# Editing an antibody Fv against Pseudomonas single-stranded DNA-binding protein

The target, Pseudomonas single-stranded DNA-binding protein (residues unprefixed): MELKVEVEGIKKSGVSKSNTPYFILACYVVLPGVKHPQACDLFSDKALNPGTYDVPAAFSIKENRPHFELKLSEAKGSKIGQAA

The starting Fv (heavy chain H: and light chain L:, each numbered sequentially): VH: EVQLVESGPALVKPTQTLTLTCSFSGFSLSDSGVFISWIRQPPGKALEWLALIIDNSDDSYITYSSSLKTRLTISKDTSKSQVVLTMTNMDPVDTATYYCARGEIDTSSNGFALDLWGRGTLVTVSS VL: QPVLTQPPSASGTPGQRVTISCSGSSSNFGDYSVSWYQQVPGTAPKLLIYGNSKRESGVPDRFSGSKSATSASLAISGLQSEDEADYYCAAEEGSGSLYSVFGGGTKLTVL

All structures and binding outcomes here are computational predictions, and none has been measured.

## Round 1: H:T107D, L:G94P and L:L98P

Problem: What do an aspartate in CDR-H3 and two prolines in CDR-L3 do?

Solution: The design ranks worse and is dropped. H:Thr107 had hydrogen-bonded to the target's Ser16, Thr20 and Pro21 and packed against Tyr22, Phe43 and Asp45. L:Leu98 had rested on Phe43, which L:Gly94 only grazed. The new complex cannot be modelled reliably. Charge near Asp45 or a stiffened loop could be responsible.

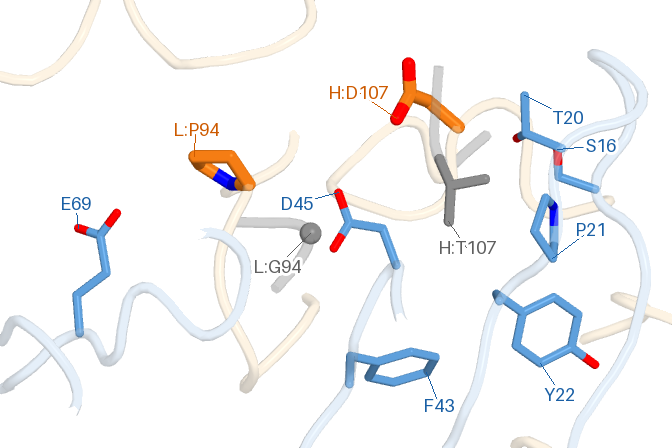
H:T107D and L:G94P near target Ser16, Thr20, Tyr22 and Phe43, with old side chains gray, new ones orange and target residues blue. These views use one predicted model apiece and draw its polar contacts as dashes; the text goes by what most predictions agree on, which may be fewer bonds.

## Round 2: L:Y32K

Problem: How does lysine compare with tyrosine in CDR-L1?

Solution: Predicted binding is stronger, and the edit is kept. L:Tyr32 hardly reached Glu69, whereas lysine forms a salt bridge with it, and L:Tyr99 gains a hydrogen bond there. Engaging this carboxylate more fully probably helps.

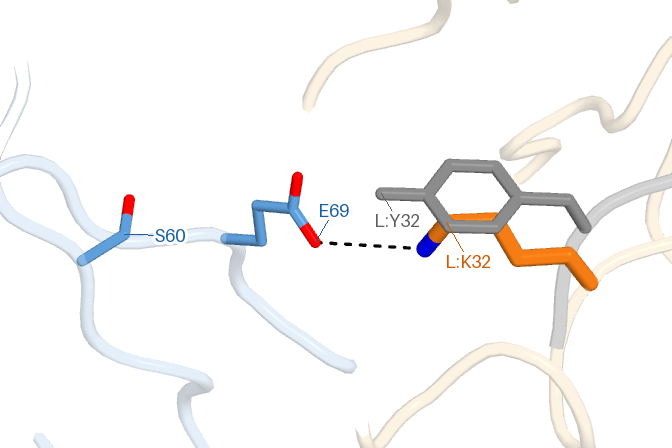
L:Y32K with target Ser60 and Glu69.

## Round 3: H:A113W

Problem: What follows from placing tryptophan in CDR-H3?

Solution: The edit is predicted to destabilize the complex and is discarded. Neither side chain contacts the target steadily, but the pose shifts, rearranging hydrogen bonds around Lys12, Val15 and Tyr22. The bulky ring may act indirectly by reshaping the binder.

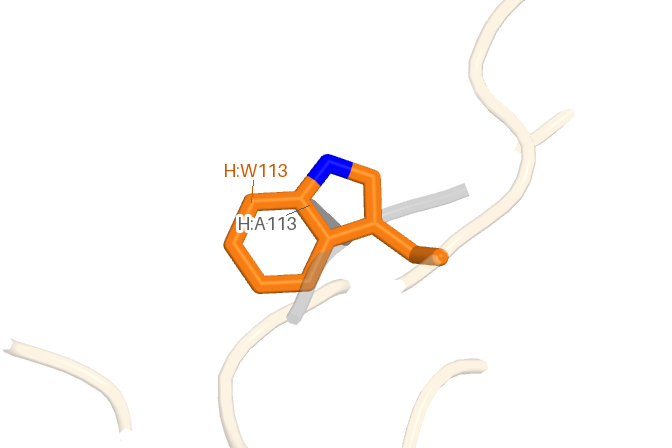
H:A113W, with no target residue close enough to draw.

## Round 4: H:G33P and H:D59T

Problem: How do proline in CDR-H1 and threonine in CDR-H2 fare?

Solution: The pair ranks far worse and is dropped. The H:Gly33 backbone had hydrogen-bonded to Tyr22, and H:Asp59 had paired with Lys11, though close to the like-charged Asp41. No dependable pose emerges. Proline restricts the backbone and threonine cannot form a salt bridge, so either could contribute.

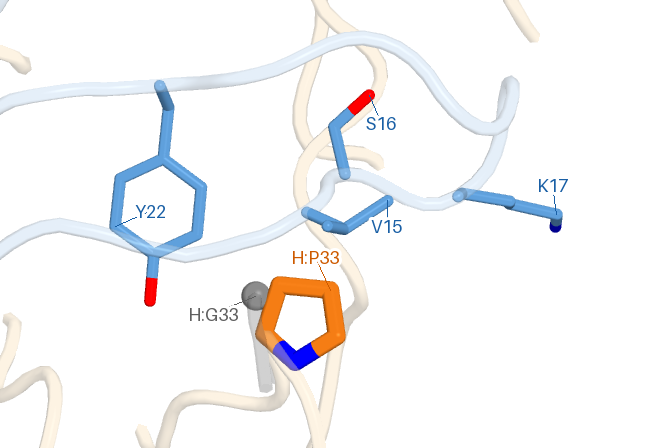
H:G33P with target Val15, Ser16, Lys17 and Tyr22.

## Round 5: H:I105L and L:E93Y

Problem: What happens with leucine in CDR-H3 and tyrosine in CDR-L3?

Solution: Together they are predicted to boost binding, and both carry forward. H:Leu105 keeps the backbone hydrogen bond with Lys17 and the packing on Phe43, while trading Ser16 for Tyr22. L:Glu93 had no steady contact, but L:Tyr93 lies against Glu69. Better hydrophobic fit and removal of an acid near Glu69 are both plausible causes.

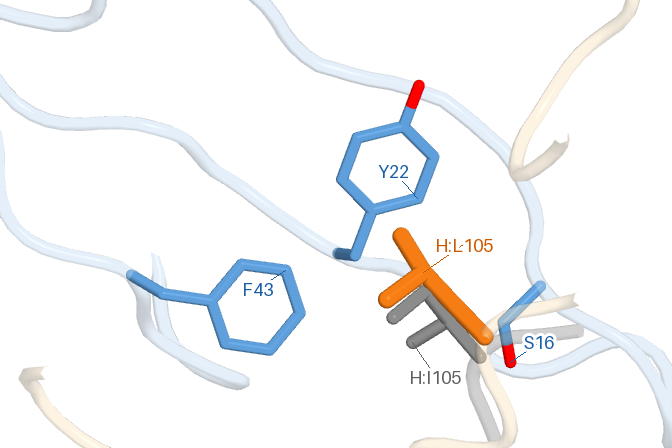
H:I105L with target Ser16, Tyr22 and Phe43.

## Round 6: H:S60G

Problem: Does removing this CDR-H2 side chain matter?

Solution: Predicted binding is about unchanged, so serine stays. Neither residue contacts the target consistently. Nearby, H:Asp55 loses its salt bridge to Lys12 and H:Asn56 its packing on Lys11 and Ile24, at no evident net cost.

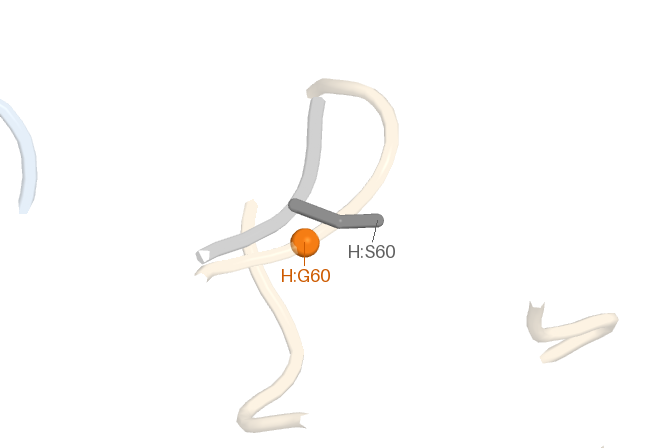
H:S60G, with no target residue near enough to show.

## Round 7: H:G33N, H:S108D and H:N110S

Problem: What do these polar replacements in CDR-H1 and CDR-H3 do?

Solution: They are predicted to diminish binding and are set aside. H:Asn33 lacks glycine's backbone bond to Tyr22, and neighbouring H:Ser32 loses its bond to Val15. H:Asp108 bonds to Ser18 and Thr20 through its backbone, giving up serine's side-chain bond. Position 110 only brushes Asp45 either way. Disruption of CDR-H1 is a possible cause, though not an isolated one.

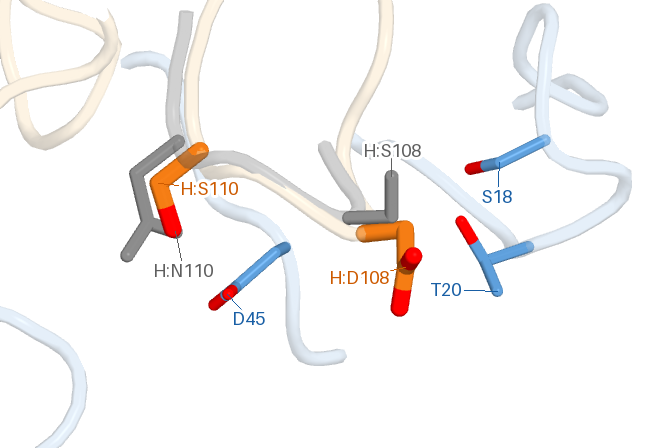
H:S108D and H:N110S with target Ser18, Thr20 and Asp45.

## Round 8: H:G33N, H:S108D and L:K32Y

Problem: What if H:G33N and H:S108D instead accompany a return to tyrosine in CDR-L1?

Solution: The design ranks about level with the best design so far and is not adopted. H:Asn33 rests on Ser16, and the CDR-H1 bonds to Tyr22 and Val15 again disappear. H:Asp108 packs against Ser18. L:Tyr32 replaces the Glu69 salt bridge with a hydrogen bond and packing. Gains and losses may cancel.

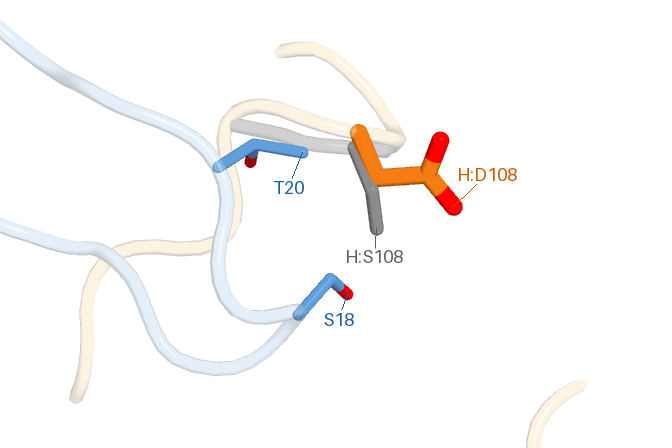
H:S108D with target Ser18 and Thr20.

## Round 9: H:E104Y

Problem: Can tyrosine stand in for this CDR-H3 glutamate?

Solution: Predicted binding is much weaker, so glutamate stays. Both residues pack against Lys17, but only glutamate forms a salt bridge with it. Charge pairing therefore seems to matter at this target loop, although H:Ser66 also loses its bonds to Glu63.

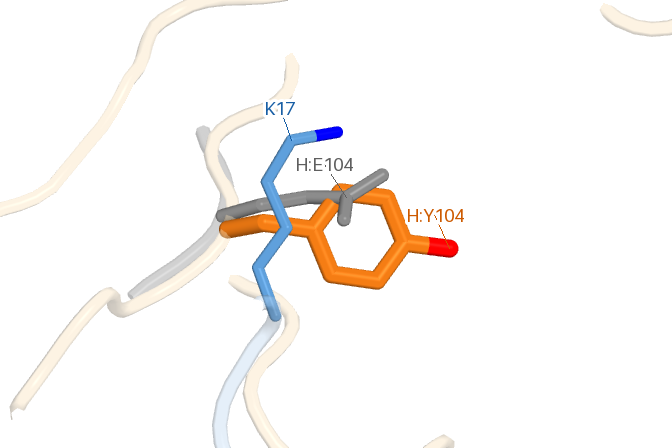
H:E104Y with target Lys17.

## Round 10: H:S32M and H:I54V

Problem: How do methionine in CDR-H1 and valine in CDR-H2 compare with the existing residues?

Solution: The pair ranks far worse and is discarded. H:Ser32 had hydrogen-bonded to the Val15 backbone, while H:Ile54 had no steady contact. The resulting pose is too uncertain to interpret. Methionine lacks serine's hydroxyl, but valine could also alter the binder's internal packing.

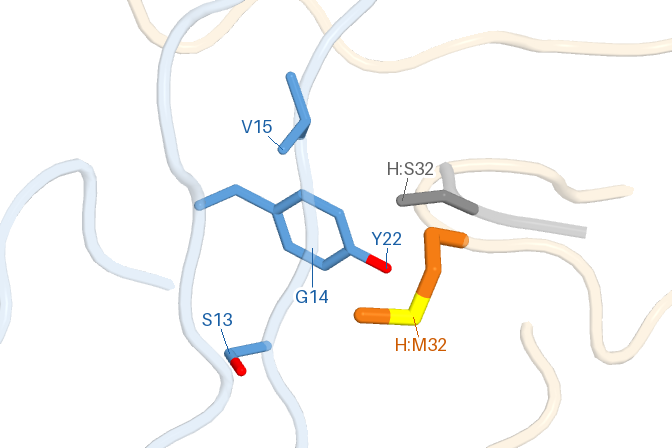
H:S32M with target Gly14, Val15 and Tyr22.

## Round 11: H:G33Y

Problem: What does an aromatic ring do at this CDR-H1 glycine?

Solution: It is predicted to diminish binding, and glycine remains. H:Tyr33 packs on Ser16 and Lys17 but gives up the backbone bond to Tyr22, and H:Asp55 loses hold of Lys12. Since no design replacing this glycine has ranked better, its small size or backbone freedom probably suits the site.

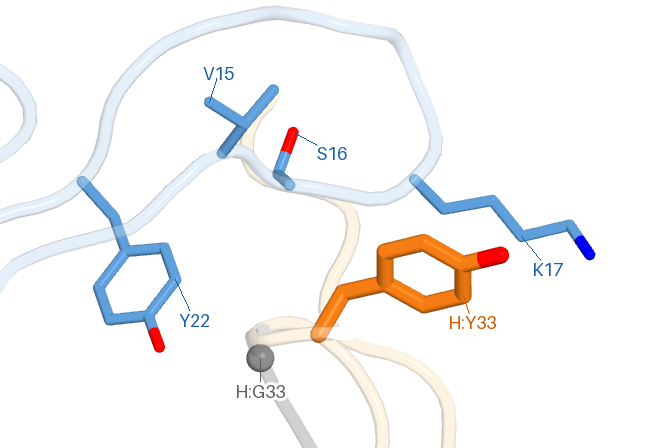
H:G33Y with target Val15, Ser16, Lys17 and Tyr22.

## Round 12: L:K32Y

Problem: What does restoring the CDR-L1 tyrosine do on its own?

Solution: It is predicted to stabilize the complex and carries forward. A hydrogen bond to Glu69 replaces the salt bridge, while L:Gln1 gains a bond to Glu69 and L:Ser95 one to the Leu70 backbone. Tyrosine hardly reached Glu69 before round 2, so the round 5 edits, perhaps the nearby L:Tyr93, seem to have changed which residue fits.

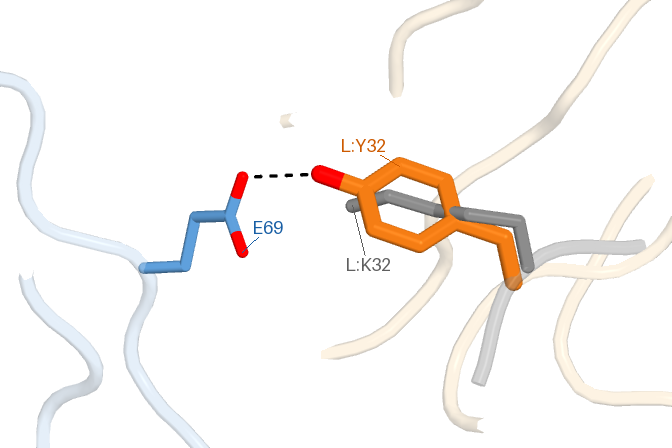
L:K32Y with target Glu69.

## Round 13: H:S108D

Problem: What is the effect of this CDR-H3 aspartate alone?

Solution: Predicted binding holds about steady, and serine is retained. The backbone bond to Thr20 survives, while packing replaces the hydrogen bond to Ser18. With this edit neutral and L:K32Y favorable, H:G33N is the likely offset in round 8.

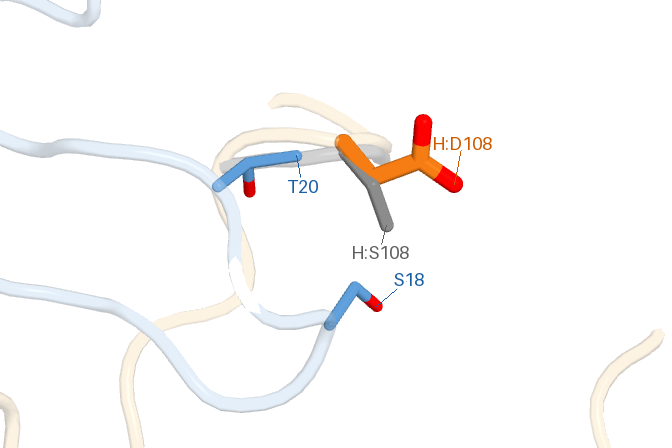
H:S108D beside target Ser18 and Thr20.

## Round 14: L:Y93H and L:G94F

Problem: How do adjacent histidine and phenylalanine fare in CDR-L3?

Solution: They are predicted to destabilize the complex greatly and are dropped. L:His93 packs on Glu69 and hydrogen-bonds to it, but lacks tyrosine's bond to the Leu70 backbone. L:Phe94, like glycine, only grazes Phe43. L:Asn28 loses its bond to Glu69 and L:Asp31 its salt bridge to Lys71, suggesting that either edit or both unsettle the light-chain loops.

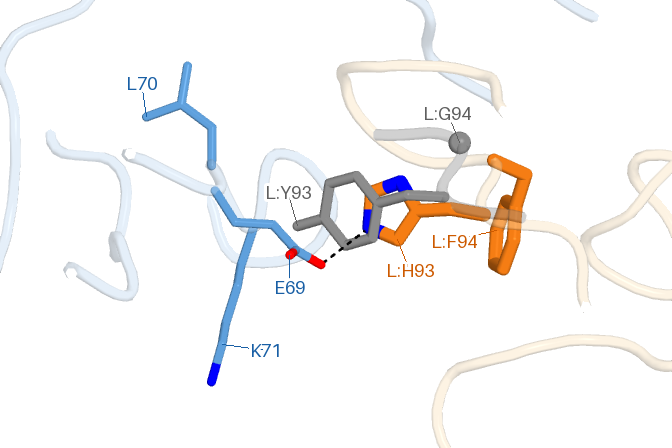
L:Y93H and L:G94F with target Glu69, Leu70 and Lys71.

## Round 15: L:Y32R

Problem: How does arginine do at this CDR-L1 position?

Solution: It ranks far worse, so tyrosine stays. Arginine turns the hydrogen bond with Glu69 into a salt bridge, but the bonds from L:Gln1 to Glu69 and from L:Tyr93 to Leu70 vanish. As in round 12, fit with the neighbours appears to count for more than charge.

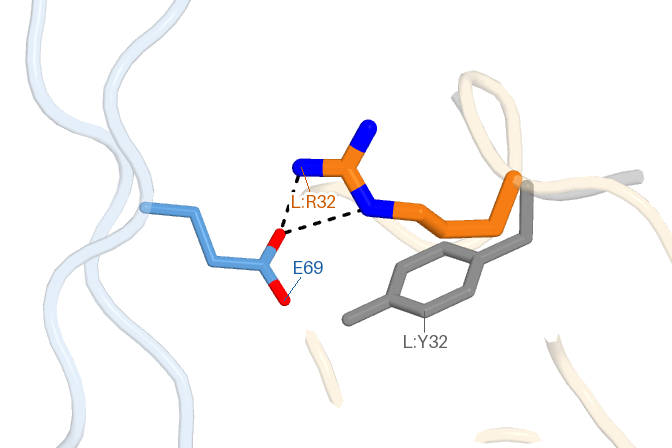
L:Y32R with target Glu69.

## Round 16: H:L105F

Problem: What happens when this CDR-H3 leucine becomes aromatic?

Solution: Predicted binding is weaker, and leucine is kept. Phenylalanine makes the same contacts with Lys17, Tyr22 and Phe43, and H:Asp115 gains a salt bridge to Lys17. However, H:Thr107 loses contacts with Thr20 and Pro21, and L:Ser95 with Leu70. The larger ring may nudge these residues out of place.

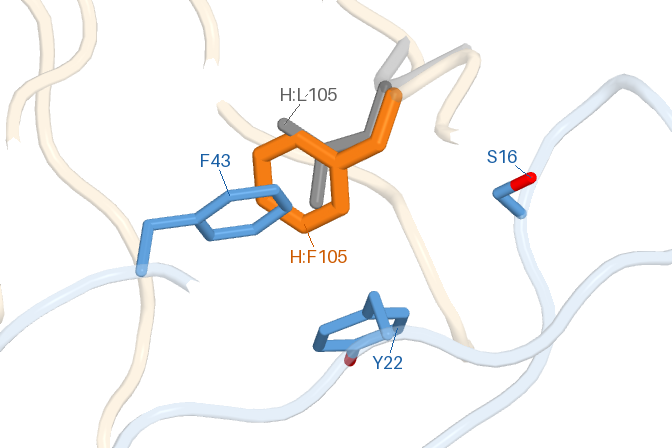
H:L105F with target Ser16, Tyr22 and Phe43.

## Round 17: H:S57D, H:N110S and H:L114F

Problem: What comes of combining one CDR-H2 edit with two in CDR-H3?

Solution: The combination is predicted to boost binding and is adopted. H:Asp57 gives up serine's bond to the Lys11 backbone and only skims Lys12. Position 110 still just brushes Asp45, and position 114 has no steady contact. These contacts do not explain the gain. It may be indirect, since H:Ile54 now packs on Phe43, L:Tyr93 on Leu70 and L:Tyr99 on His67.

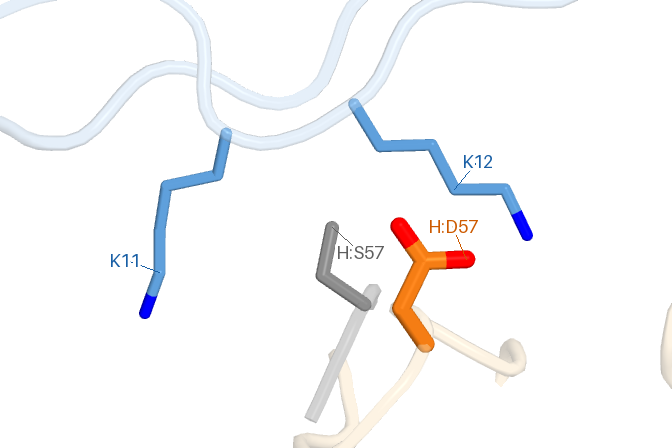
H:S57D with target Lys11 and Lys12.

## Round 18: L:S95I

Problem: What does a hydrophobic side chain do at this CDR-L3 serine?

Solution: Predicted binding is much weaker, so serine stays. Its hydroxyl had bonded to the backbone of Leu70 and Leu72. Isoleucine instead packs against Leu72 and Ser73, while L:Tyr93 loses its packing on Leu70 and L:Tyr99 on His67. This stretch of backbone apparently needs a small polar partner.

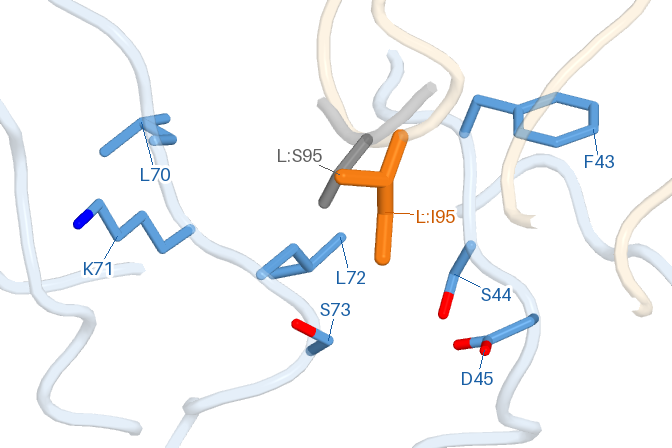
L:S95I with target Leu70, Lys71, Leu72 and Ser73.

## The final design

The best design overall comes from round 17 and carries H:S57D, H:I105L, H:N110S, H:L114F and L:E93Y. It ranks far better than the start, with a confidently predicted interface.

Final sequence: VH: EVQLVESGPALVKPTQTLTLTCSFSGFSLSDSGVFISWIRQPPGKALEWLALIIDNDDDSYITYSSSLKTRLTISKDTSKSQVVLTMTNMDPVDTATYYCARGELDTSSSGFAFDLWGRGTLVTVSS VL: QPVLTQPPSASGTPGQRVTISCSGSSSNFGDYSVSWYQQVPGTAPKLLIYGNSKRESGVPDRFSGSKSATSASLAISGLQSEDEADYYCAAEYGSGSLYSVFGGGTKLTVL

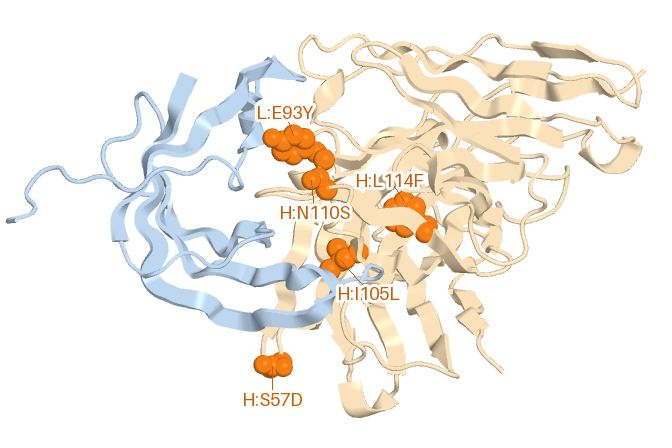
The final complex, with the target pale blue, the binder pale orange and side chains that differ from the start as orange spheres.

## What this target wants from a binder

The predictions favor acidic partners for the target's lysines, most clearly H:Glu104 at Lys17. The model also pairs L:Glu56 with Lys17, H:Asp55 with Lys12, H:Asp59 with Lys11 and L:Asp31 with Lys71.

Around Tyr22 and Phe43, they favor a medium-sized aliphatic residue, H:Leu105, with H:Ile54, H:Tyr61 and L:Leu98 also covering Phe43. Beside it, H:Thr107 hydrogen-bonds to Ser16, Thr20 and Pro21, and the compact H:Ser32 and H:Gly33 suit the surface near Val15.

From Glu69 to Leu72, they favor neutral hydroxyl-bearing residues: L:Tyr32, L:Tyr93 and L:Tyr99 to pack and hydrogen-bond, and L:Ser95 to meet the backbone.

The predictions argue against added bulk at H:33, H:105 and H:113, loss of the acid at H:104, and a hydrophobe at L:95. Proline-containing combinations also rank worse. Once the tyrosines surround Glu69, a positive residue at L:32 is best avoided, even though it forms a salt bridge.